The target is a DbpA-like RNA binding protein from Bacilli: MQAPSEVDVGQGLDDFQRKINVGVELKKDRREQLNKQIMKLNFNGGKKKKFRAVDFVGTIAKLEGVTADDIGIITILDHATDVEILNGKGSLVLELMKNTTVKGKQLKVRRGNK

The starting design is a minibinder of 69 residues: SLSPKEMLDLLLKEFPNPEVQRIIRRLFREAMRDLGGKISEETLYIMYIWIRNRAKRELEIIEEKEANQ

Predicted structure:
């Protein structure tokens, strides 16, 4: 099961999508444009290595060219963590995090969810 | 320099919507739970901004739904 079972914000978006009807079509187009600027990153560290959202936010927001405004939903799984990077900065964060430790540990990072 | 309590109070004052406040309290509690008072002021501020942005997104979703009714 890859989907986080405990992420409230992610479920809010899923609920909105489940209730799609004809009147939602125009808003779907605008939301799809915003989603194209979002990249999910997958780190090979999660709850079992005692990682928390603060570890990723505190590290990623300190990268040059990145602020807390560029970080979206964070999903901490047992052995991995998914982080949304917003505003088209996903490739920048992906590259910088290859050489940046989180909580003192170097994690393997890759583009997640394809 | 604001304390964690003052930051939470500012967030709750900025977002009076009860559903948004519930999310703010959850995220703030989780951020503070495992840090044991060793969080730097810089990291605390970063977490405050991140939580505020999540609250703004949730409020925008709520307001969009209400505007469509």

The site on the target combines a helical face (A53, V54, V57, A61) with strand residues G72 to I74. Around this largely nonpolar surface lie the basic R52 and K62 and the acidic D69 and E84. The binder meets it mainly with helix 3, helped by helix 2. Every structure and effect described here comes from computer prediction of the complex, and nothing has been measured. Each mutant is compared with the reference, the best design up to that point.

What does N53→Y do in binder helix 3? It is predicted to be highly damaging. The asparagine hydrogen-bonds to target D69, whereas with tyrosine the binder cannot be placed reliably. A large ring may not fit where a short amide does.

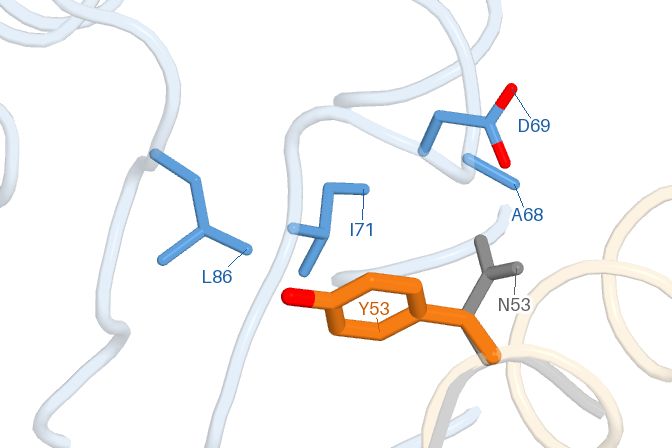
N53→Y overlaid on the earlier pose, with the old side chain gray, the new one orange and target A68, D69, I71 and L86 blue. Throughout, dashed lines are the polar contacts of just the one model drawn; a bond that most other predictions lack is treated as absent in the text.

How does the binder fare with L35→R in helix 2 and E64→D in helix 3? The pair is predicted to be tolerated but brings no gain, so the reference stays. Leucine rests against target V54, while arginine ends up near the like charge of target R52, and the binder moves. Binder D64 keeps the glutamate's salt bridge to target R31. The separate effects of the edits are unknown.

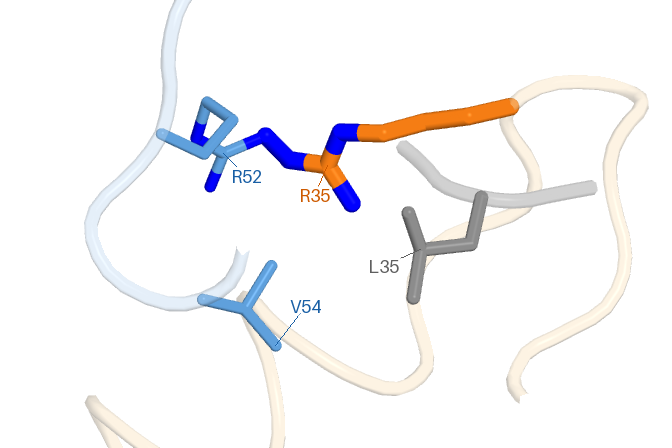
L35→R beside target R52 and V54.

What if R54→E reverses a charge in helix 3? This mutant is predicted to bind more weakly. The arginine only grazes target I73, yet with glutamate no dependable binding arrangement emerges. So faint a contact explains little, though an added acid may be unwelcome near this partly acidic surface.

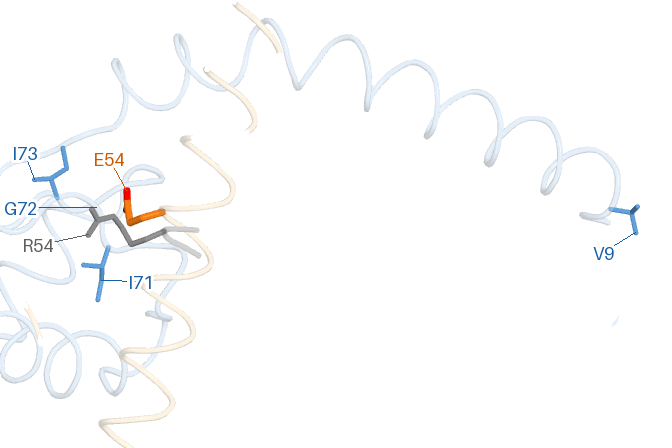
R54→E with target V9, I71, G72 and I73.

What comes of combining E41→Y and K56→R in helix 3? The mutant is predicted to bind much more tightly and becomes the reference, carrying both edits forward. Neither position touches the target consistently, before or after. The binder settles differently, however: its D34 now lies against target V54, its N53 hydrogen-bonds to the backbone of target D69, and its R57 reaches target L86. The benefit seems indirect and cannot be assigned to either edit alone.

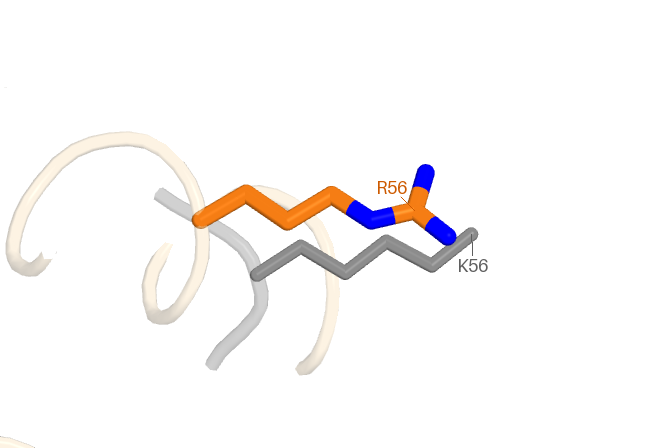
K56→R, with no target residue near enough to draw.

Does E58→S, further along helix 3, make a difference? It outperforms the reference in silico and is kept. Neither glutamate nor serine has a lasting partner on the target, although binder E64 gains a packing contact with target R31. Removing an acid may help near an acidic patch, but the contacts do not establish why it works.

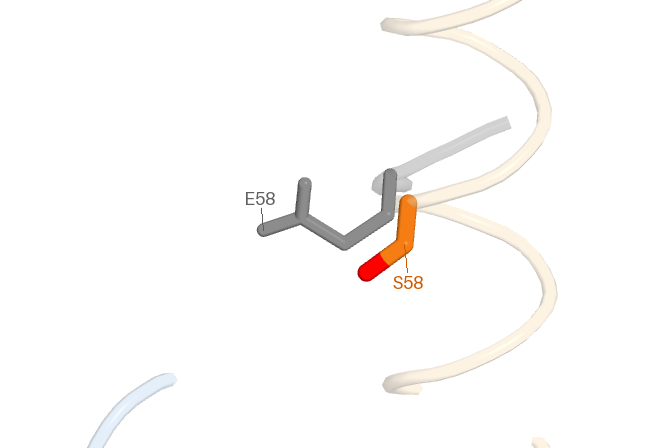
E58→S, with no target residue within drawing range.

What follows from D34→H in helix 2? Predicted binding is much weaker. The aspartate lies against target R52 and V54 and forms a salt bridge with that arginine; with histidine, the binder's placement becomes uncertain. A bulkier, mostly neutral ring presumably cannot reproduce the close fit and charge pairing.

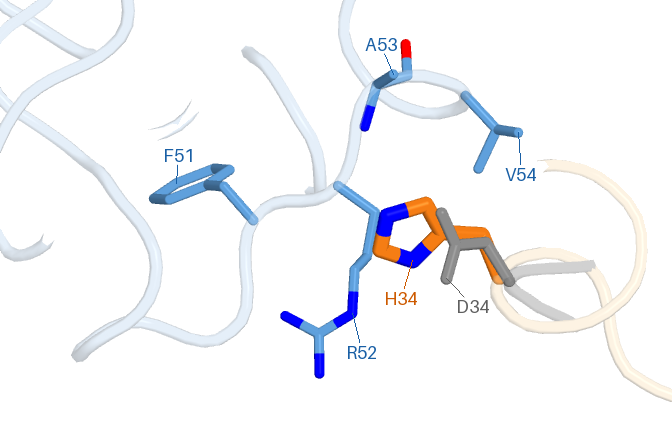
D34→H overlaid on the earlier pose, near target F51, R52, A53 and V54.

And L2→F, in the loop at the binder's N-terminus? It underperforms in silico by a wide margin. Leucine has no regular contact, while phenylalanine reaches target L13 and F16. The binder shifts, and its E42, I46 and E64 lose their packing against target K62, V57 and R31, respectively. A new hydrophobic contact can apparently cost more than it brings if it disturbs the existing interface.

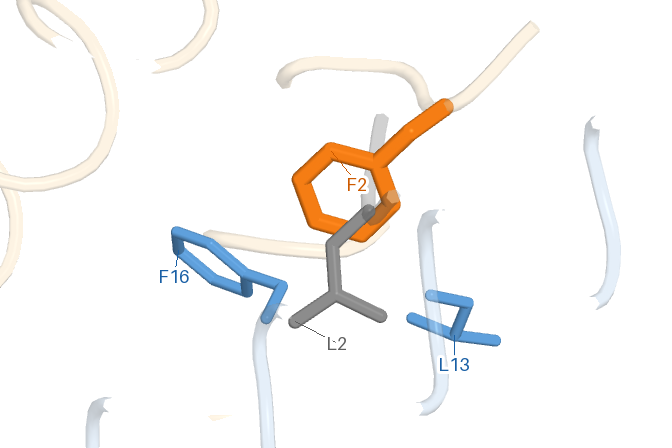
L2→F near target L13 and F16, with the old binder overlaid on the new pose.

Where does R57→F in helix 3 lead? The mutant is predicted to bind far more weakly. Arginine forms a salt bridge with target E84 and leans on target L86, whereas phenylalanine finds no stable partner. The binder repositions, and its R54 loses touch with target I73. Arginine offers both a hydrocarbon stem and a charged tip, which probably suits this mixed surface better than a nonpolar ring.

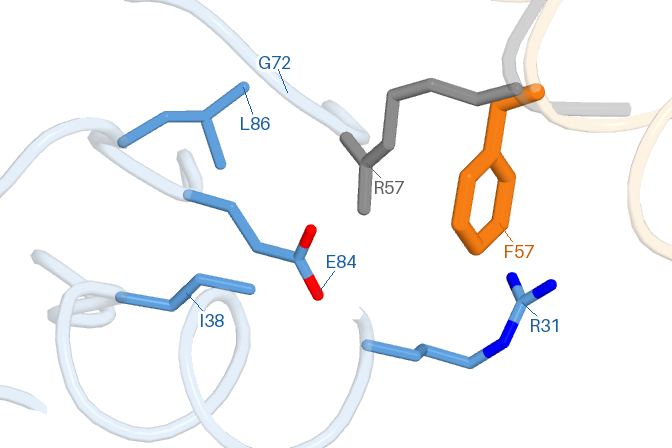
R57→F among target R31, I38, G72, E84 and L86.

What is the effect of E42→N, early in helix 3? The edit is predicted to be severely damaging. Glutamate lies along target K62 and pairs with its charge, but the shorter, neutral asparagine only brushes it. As the binder moves, its I46 also parts from target V57 and A61. The glutamate may help hold this end of the helix in position.

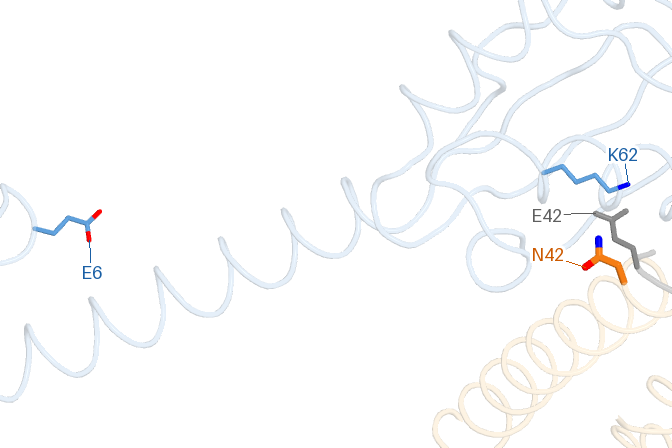
E42→N with target E6 and K62.

How does W50→M play out in the middle of helix 3? Much weaker binding is predicted. Tryptophan nestles against target V57, I71 and I74 and hydrogen-bonds to the backbone of target I71 and G72. With methionine there is no trustworthy placement. Though hydrophobic, it has neither the broad ring nor the ring NH, and either could matter.

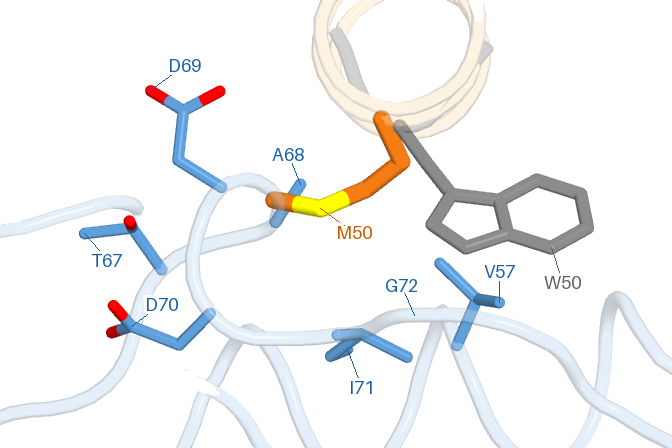
W50→M overlaid on the earlier pose, with target V57 and T67 through G72.

What about M47→Y, one turn earlier? This mutant underperforms in silico. Tyrosine keeps methionine's contacts with target V54 and V57 and adds hydrogen bonds to the backbone of target V54 and G58. Meanwhile, binder I46 loses target V57 and A61, and binder E42 stops packing against target K62. The larger ring seems to gain its contacts at its neighbours' expense.

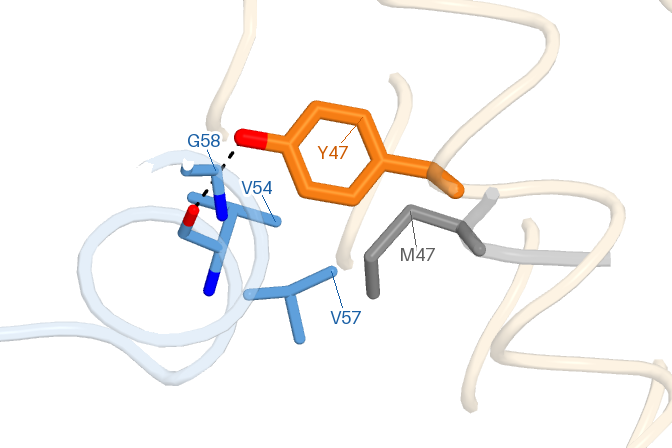
M47→Y beside target V54, V57 and G58.

What happens when E42→K swaps a binder acid for a base? The result is predicted to bind more weakly. The salt bridge to target K62 disappears, and lysine finds no consistent contact. Binder I46 again leaves target V57 and A61, while the binder's own R52 gains a salt bridge to target D69. Such compensation might explain why reversing the charge costs less than asparagine does.

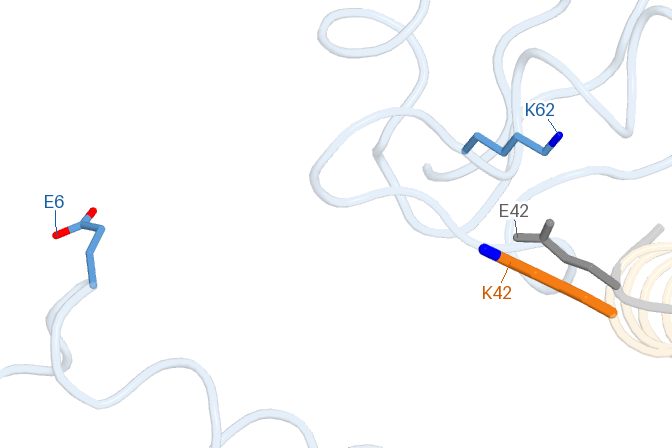
E42→K with target E6 and K62.

Does it matter if Y41→F removes a hydroxyl from helix 3? The edit is predicted to be damaging. Neither ring makes a persistent contact with the target, so the contacts leave the preference for tyrosine unexplained.

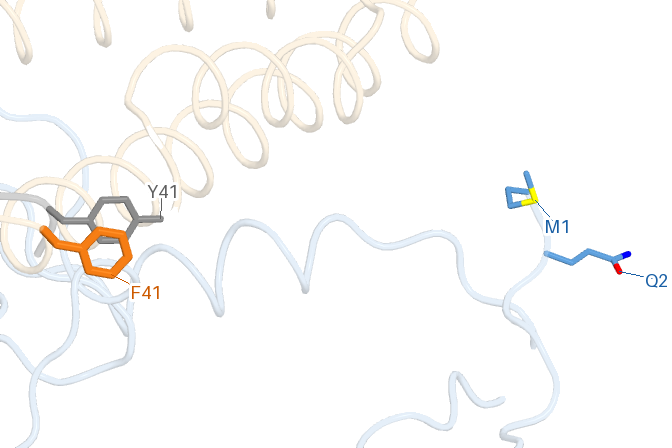
Y41→F with target M1 and Q2.

How do D34→V in helix 2 and I46→D in helix 3 fare together? They underperform heavily in silico. In the reference, binder D34 pairs with target R52, and binder I46 sits against target V57, A61 and K62. The mutant cannot be positioned with any certainty. Removing a salt bridge and putting a charge on a largely nonpolar patch are both plausible causes, and this pair cannot separate them.

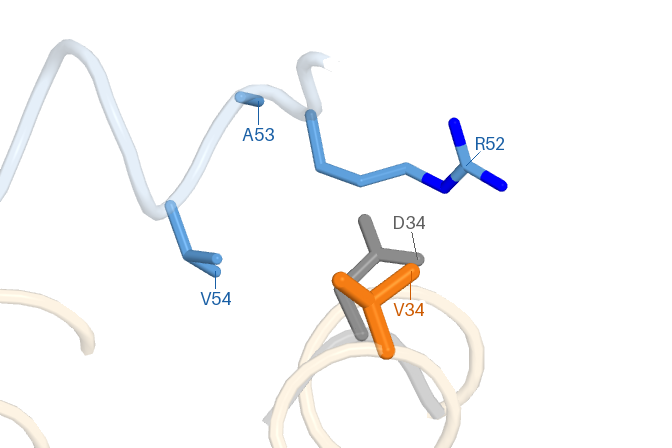
D34→V overlaid on the earlier pose, near target R52, A53 and V54.

What does the binder make of W50→L? It is predicted to bind far more weakly. In place of tryptophan's fit against target V57, I71 and I74, there is no well-defined complex. Leucine, like methionine, is smaller and has no side-chain donor for the target backbone, suggesting that hydrophobicity alone is insufficient here.

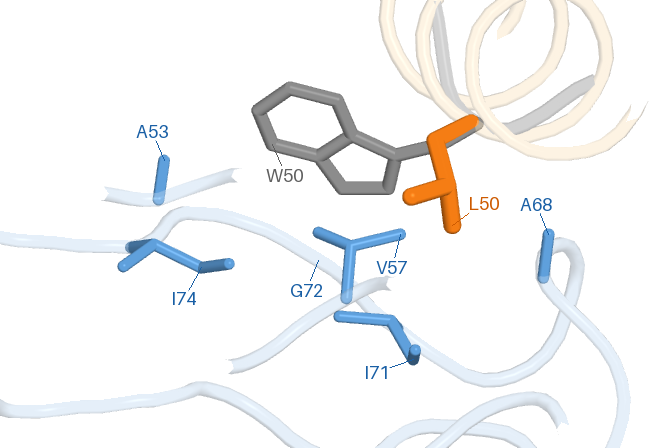
W50→L overlaid on the earlier pose, among target A53, V57, A68, I71, G72 and I74.

And if E42→Y puts a ring early in helix 3? A large drop in binding is predicted. Tyrosine still lies against target K62 but cannot form the salt bridge. The binder shifts, its I46 loses target V57 and A61, and its W50 loses the hydrogen bond to target I71. All three replacements of binder E42 disturb the same I46 contacts, which suggests that glutamate supports this reference's alignment.

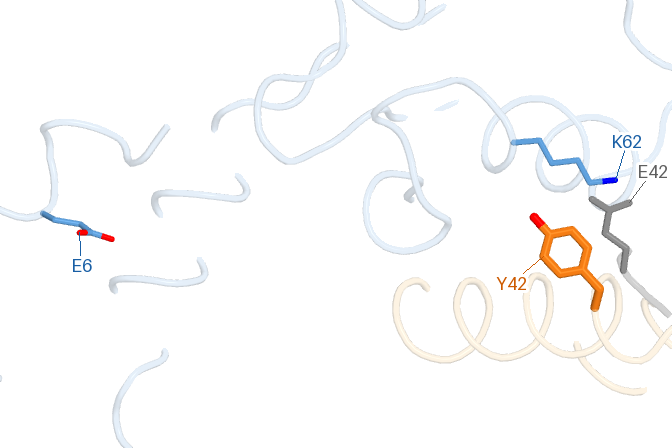
E42→Y with target E6 and K62.

What does R54→T do in helix 3? It is predicted to be strongly advantageous, and the mutant becomes the reference. Arginine lies across target G72 and I73, while threonine touches just I73. Elsewhere, binder I46 trades target V57 and K62 for A68, binder I49 gains target D69, binder W50 gains target A53, and binder E42 draws away from target K62. A compact, neutral side chain may let the helix seat better. Simply removing the positive charge seems insufficient, since glutamate here underperforms in silico, albeit in the starting design.

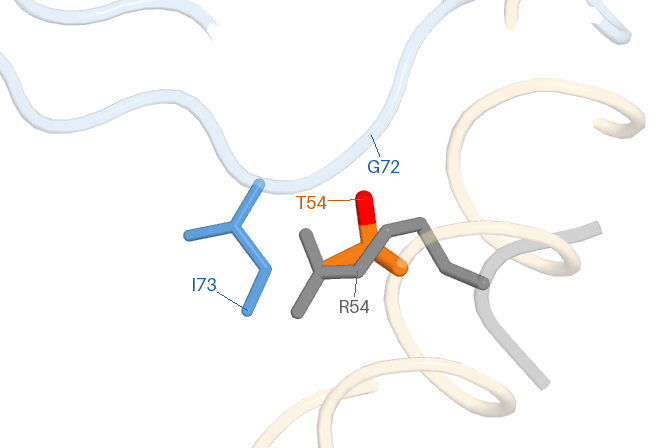
R54→T beside target G72 and I73.

How does the binder respond to R57→N, a turn further on? This mutant is predicted to bind much more weakly. The arginine now stretches over target I38, I73 and L86 while keeping its salt bridge to target E84. With asparagine, the binding arrangement is left in doubt. Like phenylalanine, it lacks the reach and positive charge that this spot appears to reward.

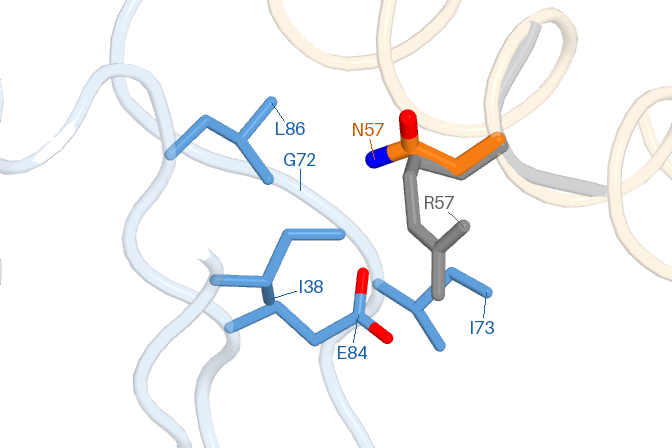
R57→N overlaid on the earlier pose, among target I38, G72, I73, E84 and L86.

The best design overall carries E41→Y, R54→T, K56→R and E58→S. Its interface is modelled with confidence, and it is predicted to bind much more tightly than the start. Its sequence is: SLSPKEMLDLLLKEFPNPEVQRIIRRLFREAMRDLGGKISYETLYIMYIWIRNTARRSLEIIEEKEANQ

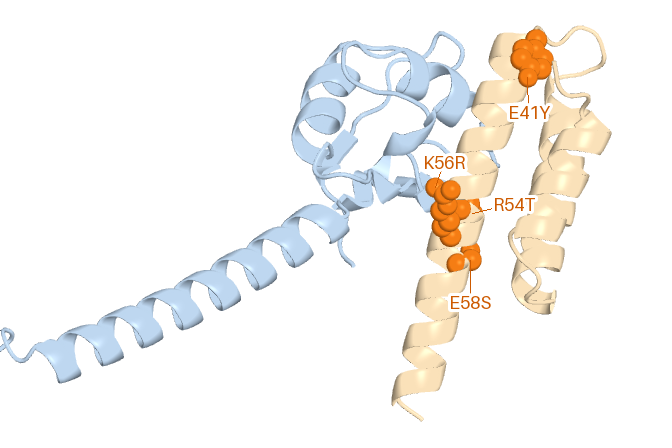
The whole final complex, with the target pale blue, the binder pale orange and the side chains that differ from the start as orange spheres.

What, then, does this target want from a binder? The predictions favor a helix centred on W50, whose ring covers target A53, V57, I71 and I74 and hydrogen-bonds to the backbone of target G72. Around it, the binder's medium-sized nonpolar L35, I46, M47 and I49 cover target V54, V57, A61 and A68. The favored polar residues are a short acid at binder 34 beside target R52, a small amide at binder 53 for the target backbone around D69, and arginine at binder 57 for target E84 and its nonpolar neighbours. At binder 54, compact threonine against target I73 does best of the residues tried.

The predictions also favor binder Y41 and S58, for reasons the contacts do not reveal, while binder R56 is never tested alone. Glutamate is preferred at binder 42 while it pairs with target K62, although that pairing is not among the final design's main contacts. They disfavor smaller nonpolar replacements for binder W50, rings at binder 2, 34, 47, 53 or 57, and giving up the charge and reach of binder R57. An added contact is worth judging by what happens to the rest of the interface.